The target was a toxin of the RelE/ParE family from a type II toxin-antitoxin system of Cytophagales. Its sequence was: MQKNLEYDVEFTFHAREDIREIVLWYRNEVEGLEDRFLISLKSSIDLIARNPTNYQVNFGVIRSILLNRFPYRVYYFIEEKVIKILAVIHLKRSPRYIRKRLK

The site comprised β-strands and neighboring loops, flanked by helices. The starting design was a helical minibinder of 92 residues: NEEEEEEELEEVEEQVELTIYVIDQLVKRYNRLKSSGSPEFTEDYQKEVKHYLNRSLKFLKEQYEKYNLSDDLRELMDEYMKKAEEVLKELQ

Here is the predicted structure of the unmutated complex.
């Protein structure tokens, strides 16, 4: 099967801020752990780009994918041929909630 | 319990904020394509945006009724629900 990237992927401002905060958090915990997170994130984005409708709608028109080995979901929606990454959030709780519990 | 209710409310508020952002994107693109006479302003596109706005509104109305959301968030919801409804009225 020919592997074509039919969709452009865009990250919203909020999604980029989510990622930045998570990266800083993991780097402060263990230097280098942020790289493992970024690898998992990239793998998930690649899966979305290959078949963006493969994942069911969670609410409204928003879809999500669970990261491998990290307790986060990537939320996105599809507008025409653009995949818009909206947020990267902990499974059932925001990253802010997780930090409260870890302290 | 109180902690579980607070966590659920925070999750709902995040979902509402994400949905508002989706509405903003849909309305902005709709207005841009319509005003420019874009070849992308097709019947299929109009059906898609109508479907997406209806689903987004349904979600917001359900959360509006079920949860005691903050006043600031309710004001934002009111604003974007109105924008979505205006587009839907044009598409009828």
């Amino acid at each position: 099967m020919q592997k074509n990237l039919e969709y452009d992927v865009e990250f919203t401002f909020h999604a980029r801020e989510d990622i930045r905060e998570i990266v800083l958090w993991y780097r402060n915990e263990v230097e280098g752990l942020e790289d493992r997170f970024l690898i998992s994130l990239k793998s998930s984005i690649d899966l979305i780009a290959r078949n963006p409708t493969n994942y069911q709608v969670n609410f409204g028109v928003i879809r999500s994918i669970l990261l491998n080995r990290f307790p986060y979901r990537v939320y996105y929606f599809i507008e025409e041929k653009v995949i818009k990454i909206l947020a990267v959030i902990h499974l059932k709780r925001s990253p802010r909630y997780i930090r409260k519990r870890l302290k | 319990n109180e902690e579980e209710e607070e966590e659920e409310l925070e999750e709902v508020e995040e979902q509402v904020e994400l949905t508002i952002y989706v509405i903003d994107q849909l309305v902005k693109r709709y207005n841009r394509l319509k005003s420019s006479g874009s070849p992308e302003f097709t019947e299929d596109y109009q059906k898609e945006v109508k479907h997406y706005l209806n689903r987004s509104l349904k979600f917001l109305k359900e959360q509006y009724e079920k949860y005691n959301l903050s006043d600031d968030l309710r004001e934002l919801m009111d604003e974007y629900m109105k924008k979505a409804e205006e587009v839907l009225k044009e598409l009828q």

On the binder's first helix, Leu18 and Val22 covered a nonpolar patch formed by target Phe59, Ile62, Tyr75, Phe77 and Leu86, while Arg29 formed a salt bridge with target Glu79. The second helix lay along target Phe59, Gly60, Val61 and Glu80. All structures and binding changes were computed predictions, not laboratory measurements. Each trial was compared with the baseline, the best design up to that point.

The first trial modeled p.Glu7Met with p.Leu18Phe, and the pair appeared to impair binding severely. Binder Glu7 had made no lasting contact, whereas Leu18 had rested against target Phe59 and Tyr75. The variant could not be placed reliably, so crowding by the larger ring remained a conjecture.

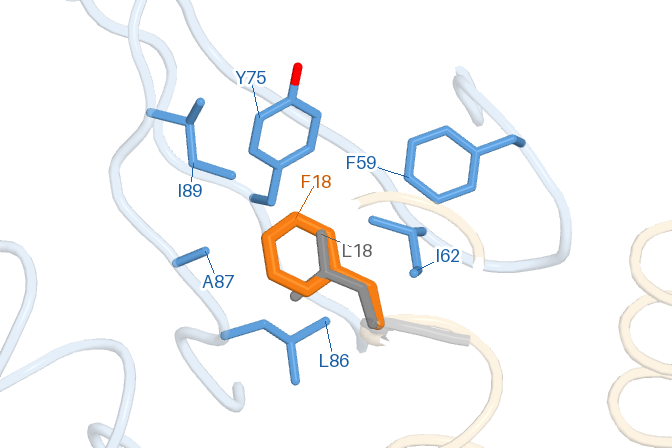
The p.Leu18Phe mutation, overlaid on the earlier pose, with the old side chain gray, the new one orange and target residues, including Phe59 and Tyr75, blue. Only one of the repeated predictions is pictured each time, with dashes for its possible hydrogen bonds; the text goes by what most predictions agree on, which may be fewer bonds.

In summary, p.Glu48Asn was a neutral change in predicted binding. Binder Glu48 had sat near the like charge of target Glu80, and asparagine replaced that repulsion with a hydrogen bond. The apparently better chemistry brought no clear gain, and the mutation was not kept.

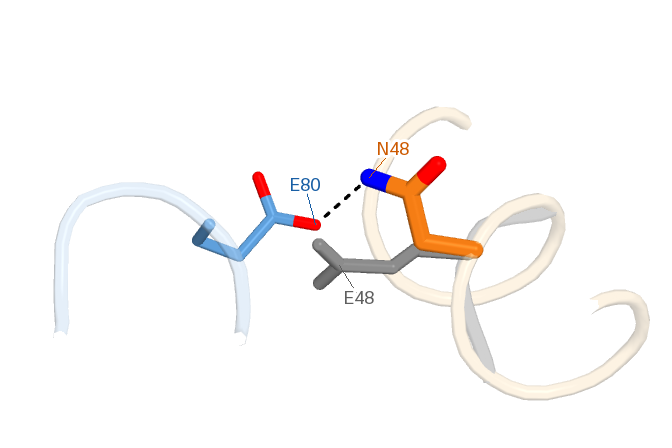
The p.Glu48Asn mutation beside target Glu80, with the old binder overlaid on the new pose.

In this binder, p.Tyr52Leu greatly boosted predicted binding. Leucine preserved the tyrosine's contact with target Val61 and also reached Glu79. Elsewhere, binder Asp24 met target Leu102, and binder Phe59 met target Gly60. The smaller nonpolar side chain may have let the helices settle more closely. This variant became the baseline.

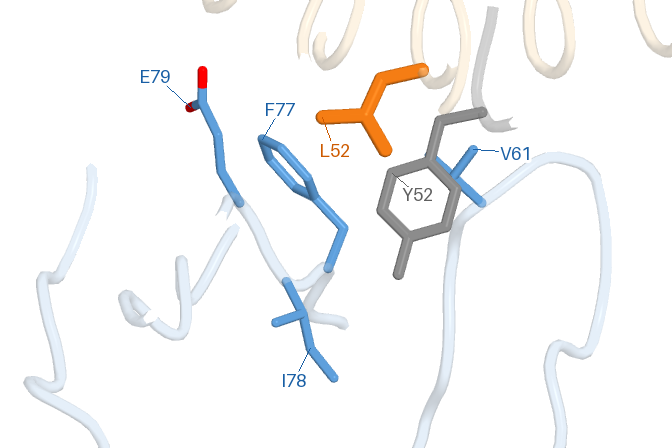
The p.Tyr52Leu mutation among target Val61, Phe77, Ile78 and Glu79.

The verdict on p.Glu14Asp with p.Glu48Lys was reduced predicted binding. Binder position 14 exchanged a hydrogen bond to target Tyr75 for a salt bridge with Arg93, while position 48 kept target Glu80 but lost Glu79. Packing against target Ile98, Arg99 and Leu102 also disappeared, perhaps outweighing the new charge pair.

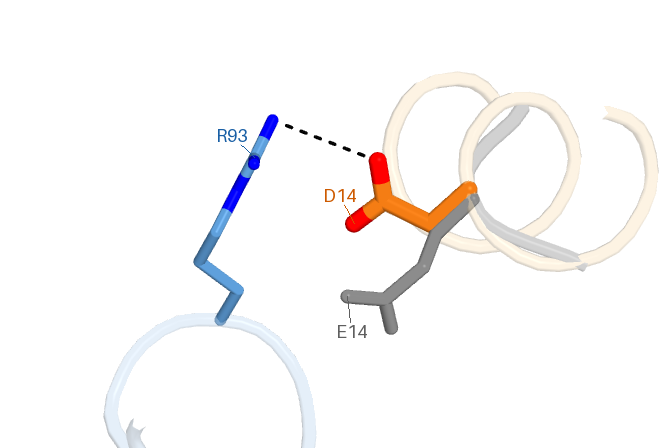
The p.Glu14Asp mutation beside target Arg93, with the old binder overlaid on the new pose.

When p.Arg29Asp and p.Leu52Phe were modeled together, they appeared to weaken binding sharply, and no dependable pose emerged. Aspartate put a negative charge where binder Arg29 had paired with target Glu79, and phenylalanine restored bulk where leucine had fitted against target Val61. Either could have been responsible.

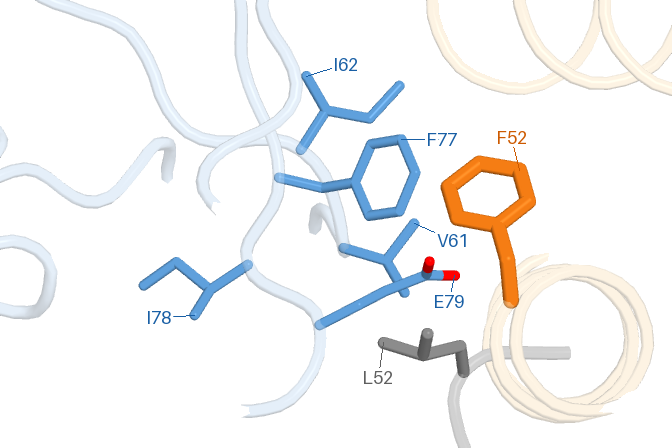
The p.Leu52Phe mutation near target Val61, Phe77 and Glu79.

Taken together, p.Leu18Val and p.Tyr21Phe amounted to a predicted setback. Binder Val18 still touched target Phe59 and Tyr75, but traded Ile98 for Ile62. Lacking a hydroxyl, binder Phe21 lost the hydrogen bond to target Thr12 and left His14 and Leu86 for Ile98 and Arg101, suggesting that the polar tip had positioned the ring.

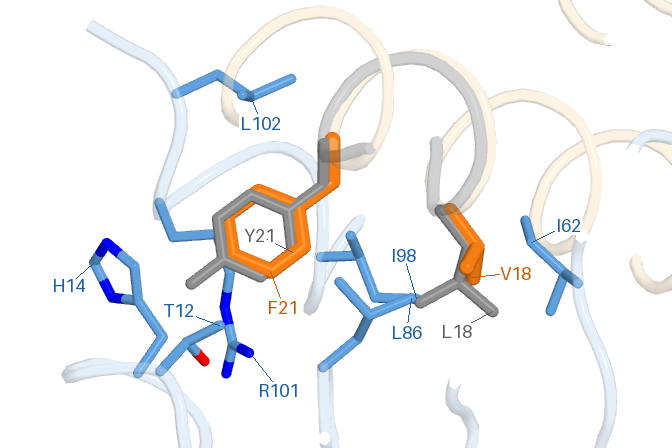
The p.Tyr21Phe and p.Leu18Val mutations with target Thr12, His14, Ile62, Leu86, Ile98 and Arg101.

Introduced into this binder, p.Gln25Ile and p.Asp78Lys strengthened predicted binding. Binder Gln25 had leaned on target Thr12, whereas isoleucine lay against Phe77, an aromatic partner suited to a hydrocarbon side chain. Binder position 78, on the third helix, made no persistent contact in either form. Ile25 was thus the likelier contributor, although it was not tested alone. Both mutations entered the baseline.

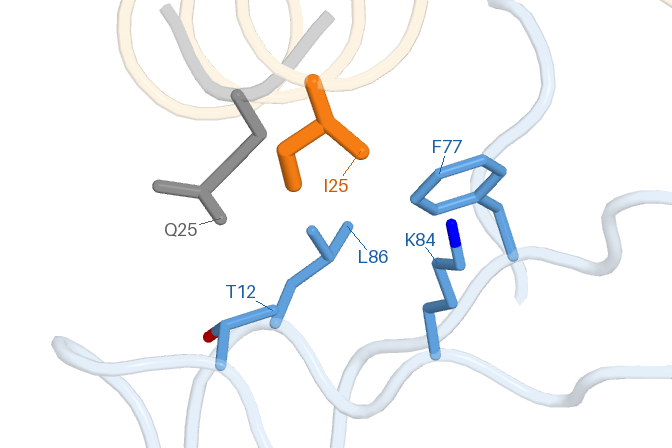
The p.Gln25Ile mutation among target Thr12, Phe77, Lys84 and Leu86.

For p.Tyr21Val with p.Tyr45Asn, the computed verdict was weaker binding. Binder Tyr21 had spanned target Thr12, His14 and Leu86, but valine only grazed Leu86. Binder Asn45 stayed against target Glu80 and added a hydrogen bond, so the shortened reach at position 21 seemed the more plausible cost.

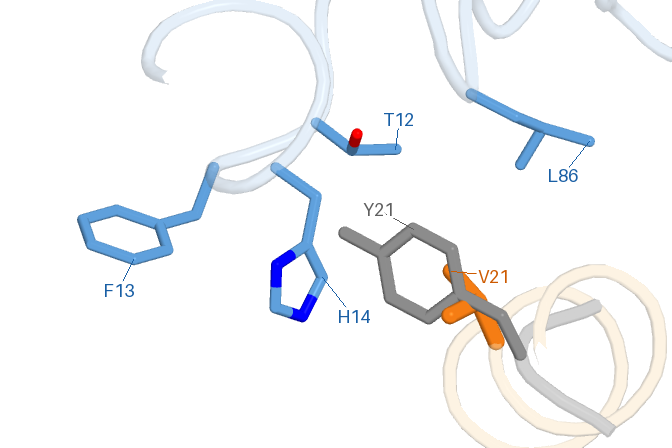
The p.Tyr21Val mutation facing target Thr12, Phe13, His14 and Leu86.

The next trial modeled p.Tyr21Trp with p.Arg55Leu, which appeared to impair binding greatly. The binder adopted a different pose, with Trp21 against target Tyr75, Ile89 and Pro95, and Leu55 against target Phe59 and Phe77. The former hydrogen bonds to target Thr12 and the Gly60 backbone were gone. Nonpolar contacts, being less directional, may have allowed the shift.

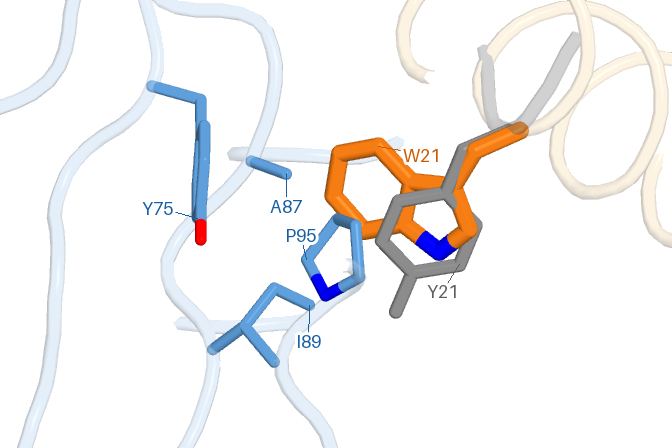
The p.Tyr21Trp mutation near target Tyr75, Ile89 and Pro95, with the old binder overlaid on the new pose.

The prediction for p.Glu40Gln was, in short, a neutral change. This binder loop position had no stable contact with the target as either acid or amide, and the baseline stood.

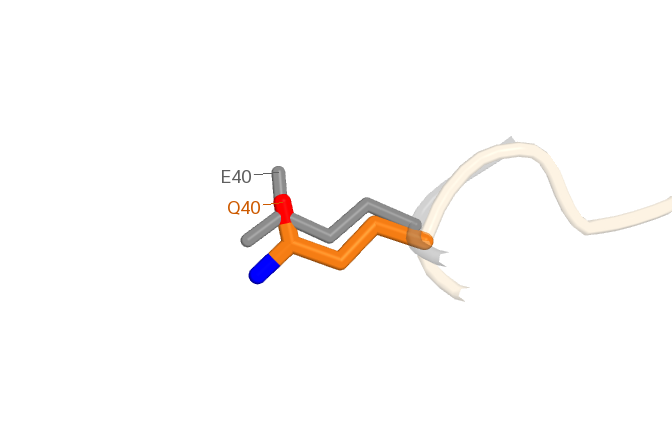
The p.Glu40Gln mutation, with no target residue near enough to be drawn.

In this binder, p.Glu14Lys with p.Leu26Gln reduced predicted binding. Binder Lys14 formed a hydrogen bond to target Tyr75 but gave up the glutamate's salt bridge with Arg93 and its packing against Ile89. Binder Gln26 remained on target Phe77 and added a hydrogen bond to Glu79, while binder Tyr45 lost touch with target Glu80. The broken charge pair and a polar amide beside an aromatic ring were both plausible costs.

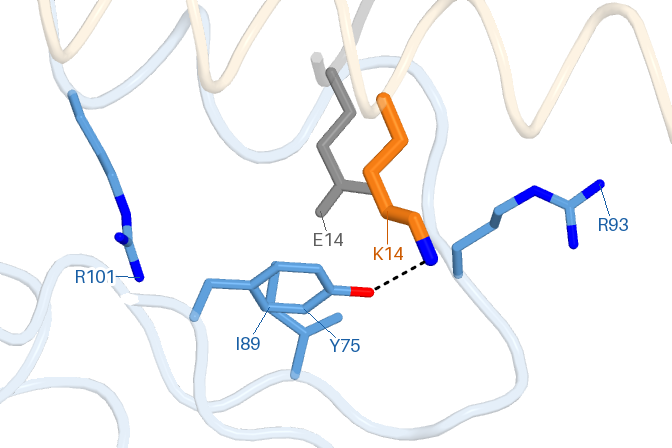
The p.Glu14Lys mutation among target Tyr75, Ile89, Arg93 and Arg101.

The verdict on p.Glu10Leu with p.Arg55Asn was essentially unchanged predicted binding. Binder position 10 touched target Pro95 either way. Binder Asn55 only brushed target Gly60 and Val61, giving up the arginine's backbone hydrogen bond. That bond was perhaps dispensable, unless Leu10 compensated. Neither mutation was retained.

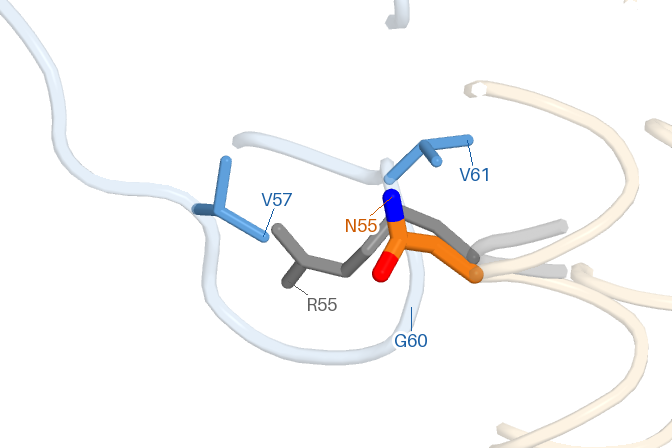
The p.Arg55Asn mutation near target Val57, Gly60 and Val61.

Modeled as a pair, p.Leu18Met and p.Glu48Arg appeared to impair binding. Binder Met18 kept target Phe59 and Tyr75 but exchanged Ile89 for Ile62. Binder Arg48 stayed against target Glu80, lost Glu79 and moved its backbone hydrogen bond from Glu80 to Ile78. No salt bridge formed despite the complementary charge, and flexible methionine may have filled the patch less well than leucine.

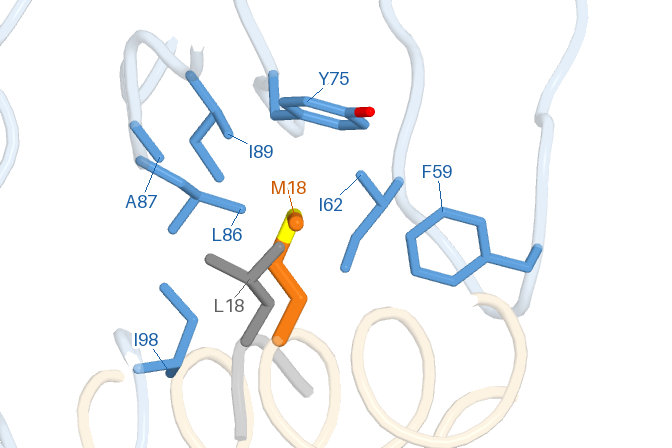
The p.Leu18Met mutation among target Phe59, Ile62, Tyr75 and Ile89.

In sum, p.Glu11Gln with p.Phe59Ser was a predicted setback. Binder position 11 had no lasting partner before or after. Binder Phe59 had covered target Phe59 and Gly60, whereas serine reached only the former. Binder Thr19 also replaced Leu18 against that target ring, suggesting that removal of the aromatic side chain had disturbed the neighboring packing.

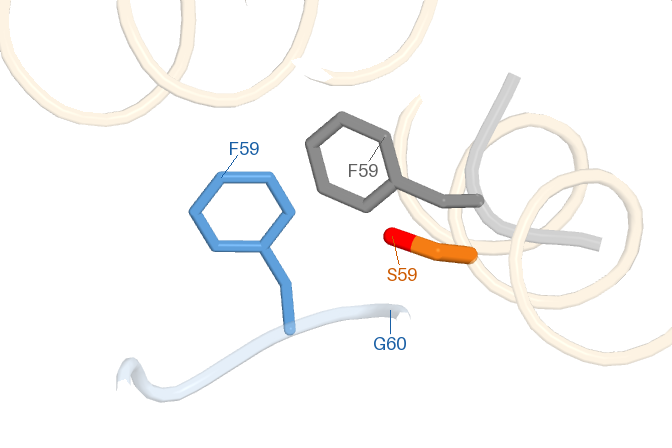
The p.Phe59Ser mutation opposite target Phe59 and Gly60.

Placed in this binder, p.Tyr21Asn and p.Ser56Trp lowered predicted binding drastically, leaving no trustworthy pose to interpret. Asparagine was probably too short to reproduce the tyrosine's span across target Thr12, His14 and Leu86. Tryptophan may also have lacked room where binder Ser56 had just skimmed target Val61.

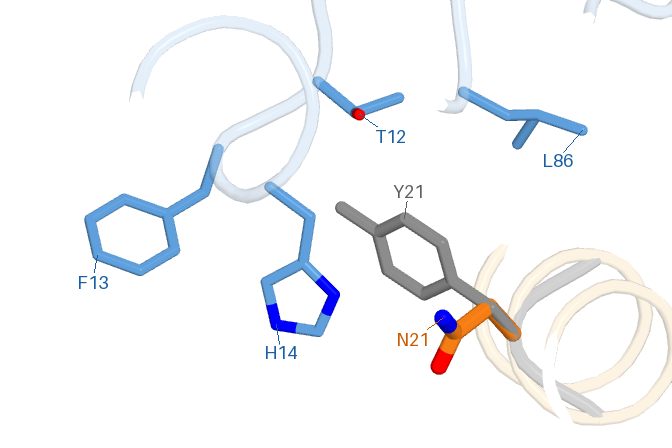
The p.Tyr21Asn mutation, overlaid on the earlier pose, facing target Thr12, Phe13, His14 and Leu86.

For p.Glu10Arg with p.Leu26Tyr, the computed verdict was much weaker binding. The pose changed, and binder position 10 lost target Pro95. Binder Leu26 had lain on target Phe77, but tyrosine sat against His14 and Leu86, with hydrogen bonds to Thr12 and the Leu86 backbone. It thus occupied the site formerly held by binder Tyr21, which suggested that the helix had slipped out of register.

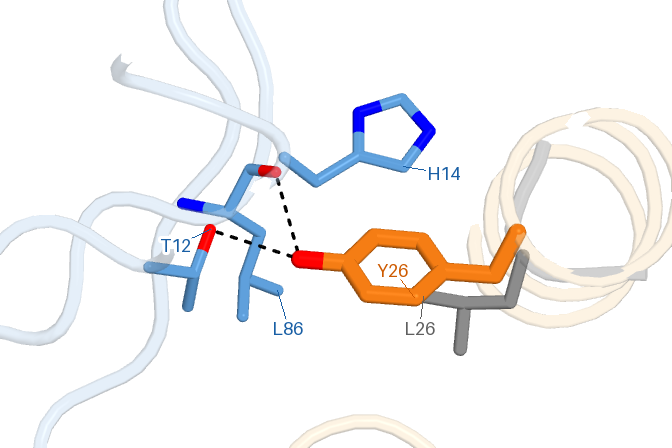
The p.Leu26Tyr mutation near target Thr12, His14 and Leu86, with the old binder overlaid on the new pose.

Another trial modeled p.Gln15Ile with p.Phe59Trp, and they appeared to weaken binding. Binder Ile15 kept the glutamine's contact with target Phe59 and added Ile62 and Tyr75, while binder Trp59 retained target Phe59 and Gly60. Binder Leu18, however, lost target Phe59. The new side chains may have displaced existing packing instead of adding to it.

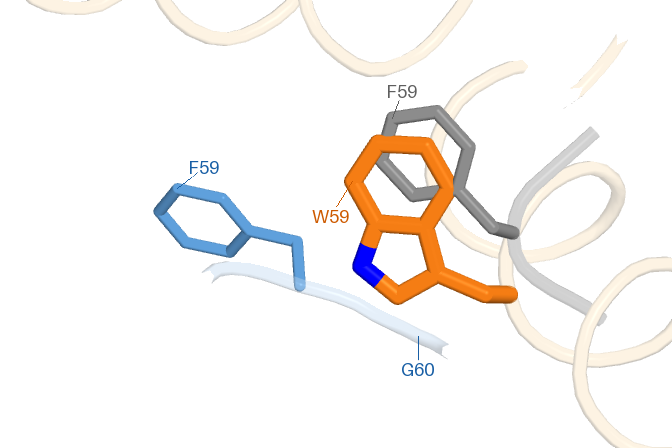
The p.Phe59Trp mutation opposite target Phe59 and Gly60.

Overall, p.Tyr21Arg with p.Glu48Asn was a predicted improvement. Binder Arg21 kept the contact with target His14 and replaced the tyrosine's hydrogen bond to Thr12 with one to the Leu86 backbone. Like tyrosine, arginine offered length and a polar tip. Binder Asn48 gave up target Glu79 and a backbone hydrogen bond, but stayed against Glu80 without charge repulsion. Since p.Glu48Asn alone had been neutral, Arg21 seemed the likelier contributor, although that test had used an earlier baseline. Both mutations were carried forward.

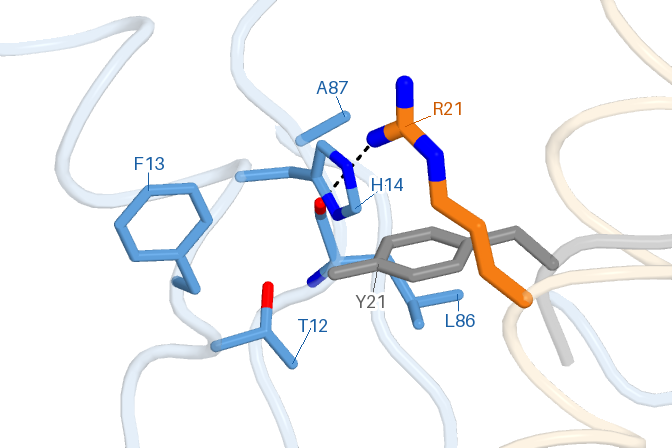
The p.Tyr21Arg mutation among target Thr12, His14, Leu86 and Ala87.

In this binder, p.Glu14Ile with p.Leu26His greatly reduced predicted binding. Binder Glu14 had rested on target Ile89, whereas isoleucine only grazed Ile89 and Arg93. Binder position 26 went from packing against target Glu79 to forming a hydrogen bond with it and touching Phe77. Target Glu80 lost both its salt bridge with binder Arg29 and its contact with binder Tyr45, which may have loosened that edge of the interface.

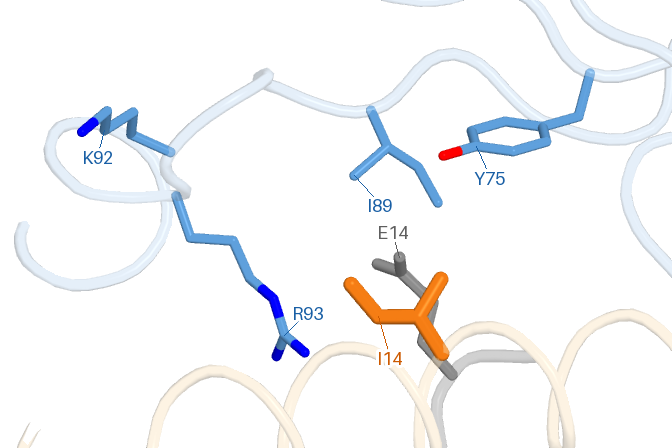
The p.Glu14Ile mutation near target Tyr75, Ile89, Lys92 and Arg93.

The best design carried p.Tyr21Arg, p.Gln25Ile, p.Glu48Asn, p.Tyr52Leu and p.Asp78Lys. It was predicted to bind far better than the starting design, with a confidently modeled interface. Its sequence was: NEEEEEEELEEVEEQVELTIRVIDILVKRYNRLKSSGSPEFTEDYQKNVKHLLNRSLKFLKEQYEKYNLSDDLRELMKEYMKKAEEVLKELQ

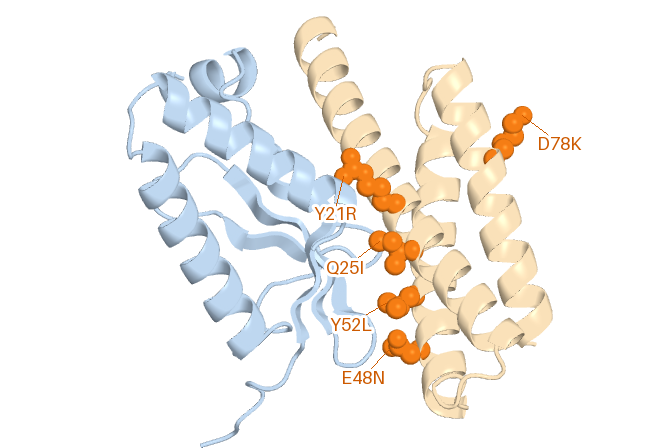
The final complex, with the target pale blue, the binder pale orange and the side chains that differed from the start as orange spheres.

The predictions favored a binder that covered the target's nonpolar patch with moderately sized aliphatic side chains: Leu18, Val22 and Ile25 on the first helix, and Leu52 on the second, beside target Val61. Of the gains, only that from Leu52 was isolated. Binder Phe59 completed the cover over target Phe59 and Gly60. At the rim, the favored designs had a long side chain with a polar tip at position 21, leucine at 26, glutamate at 14 near target Ile89 and Arg93, and arginine at 29 facing target Glu79 and Glu80. Neutral asparagine was accommodated at position 48.

The predictions disfavored variants with aromatic rings at binder positions 18, 26 or 52, short or largely nonpolar residues at 21, an acid at 29, a positive charge at 48, or a smaller or larger residue at 59. Most of these lessons came from paired mutations and remained inferences. Across the series, a new hydrogen bond or salt bridge seldom improved the prediction when established packing was lost along with it.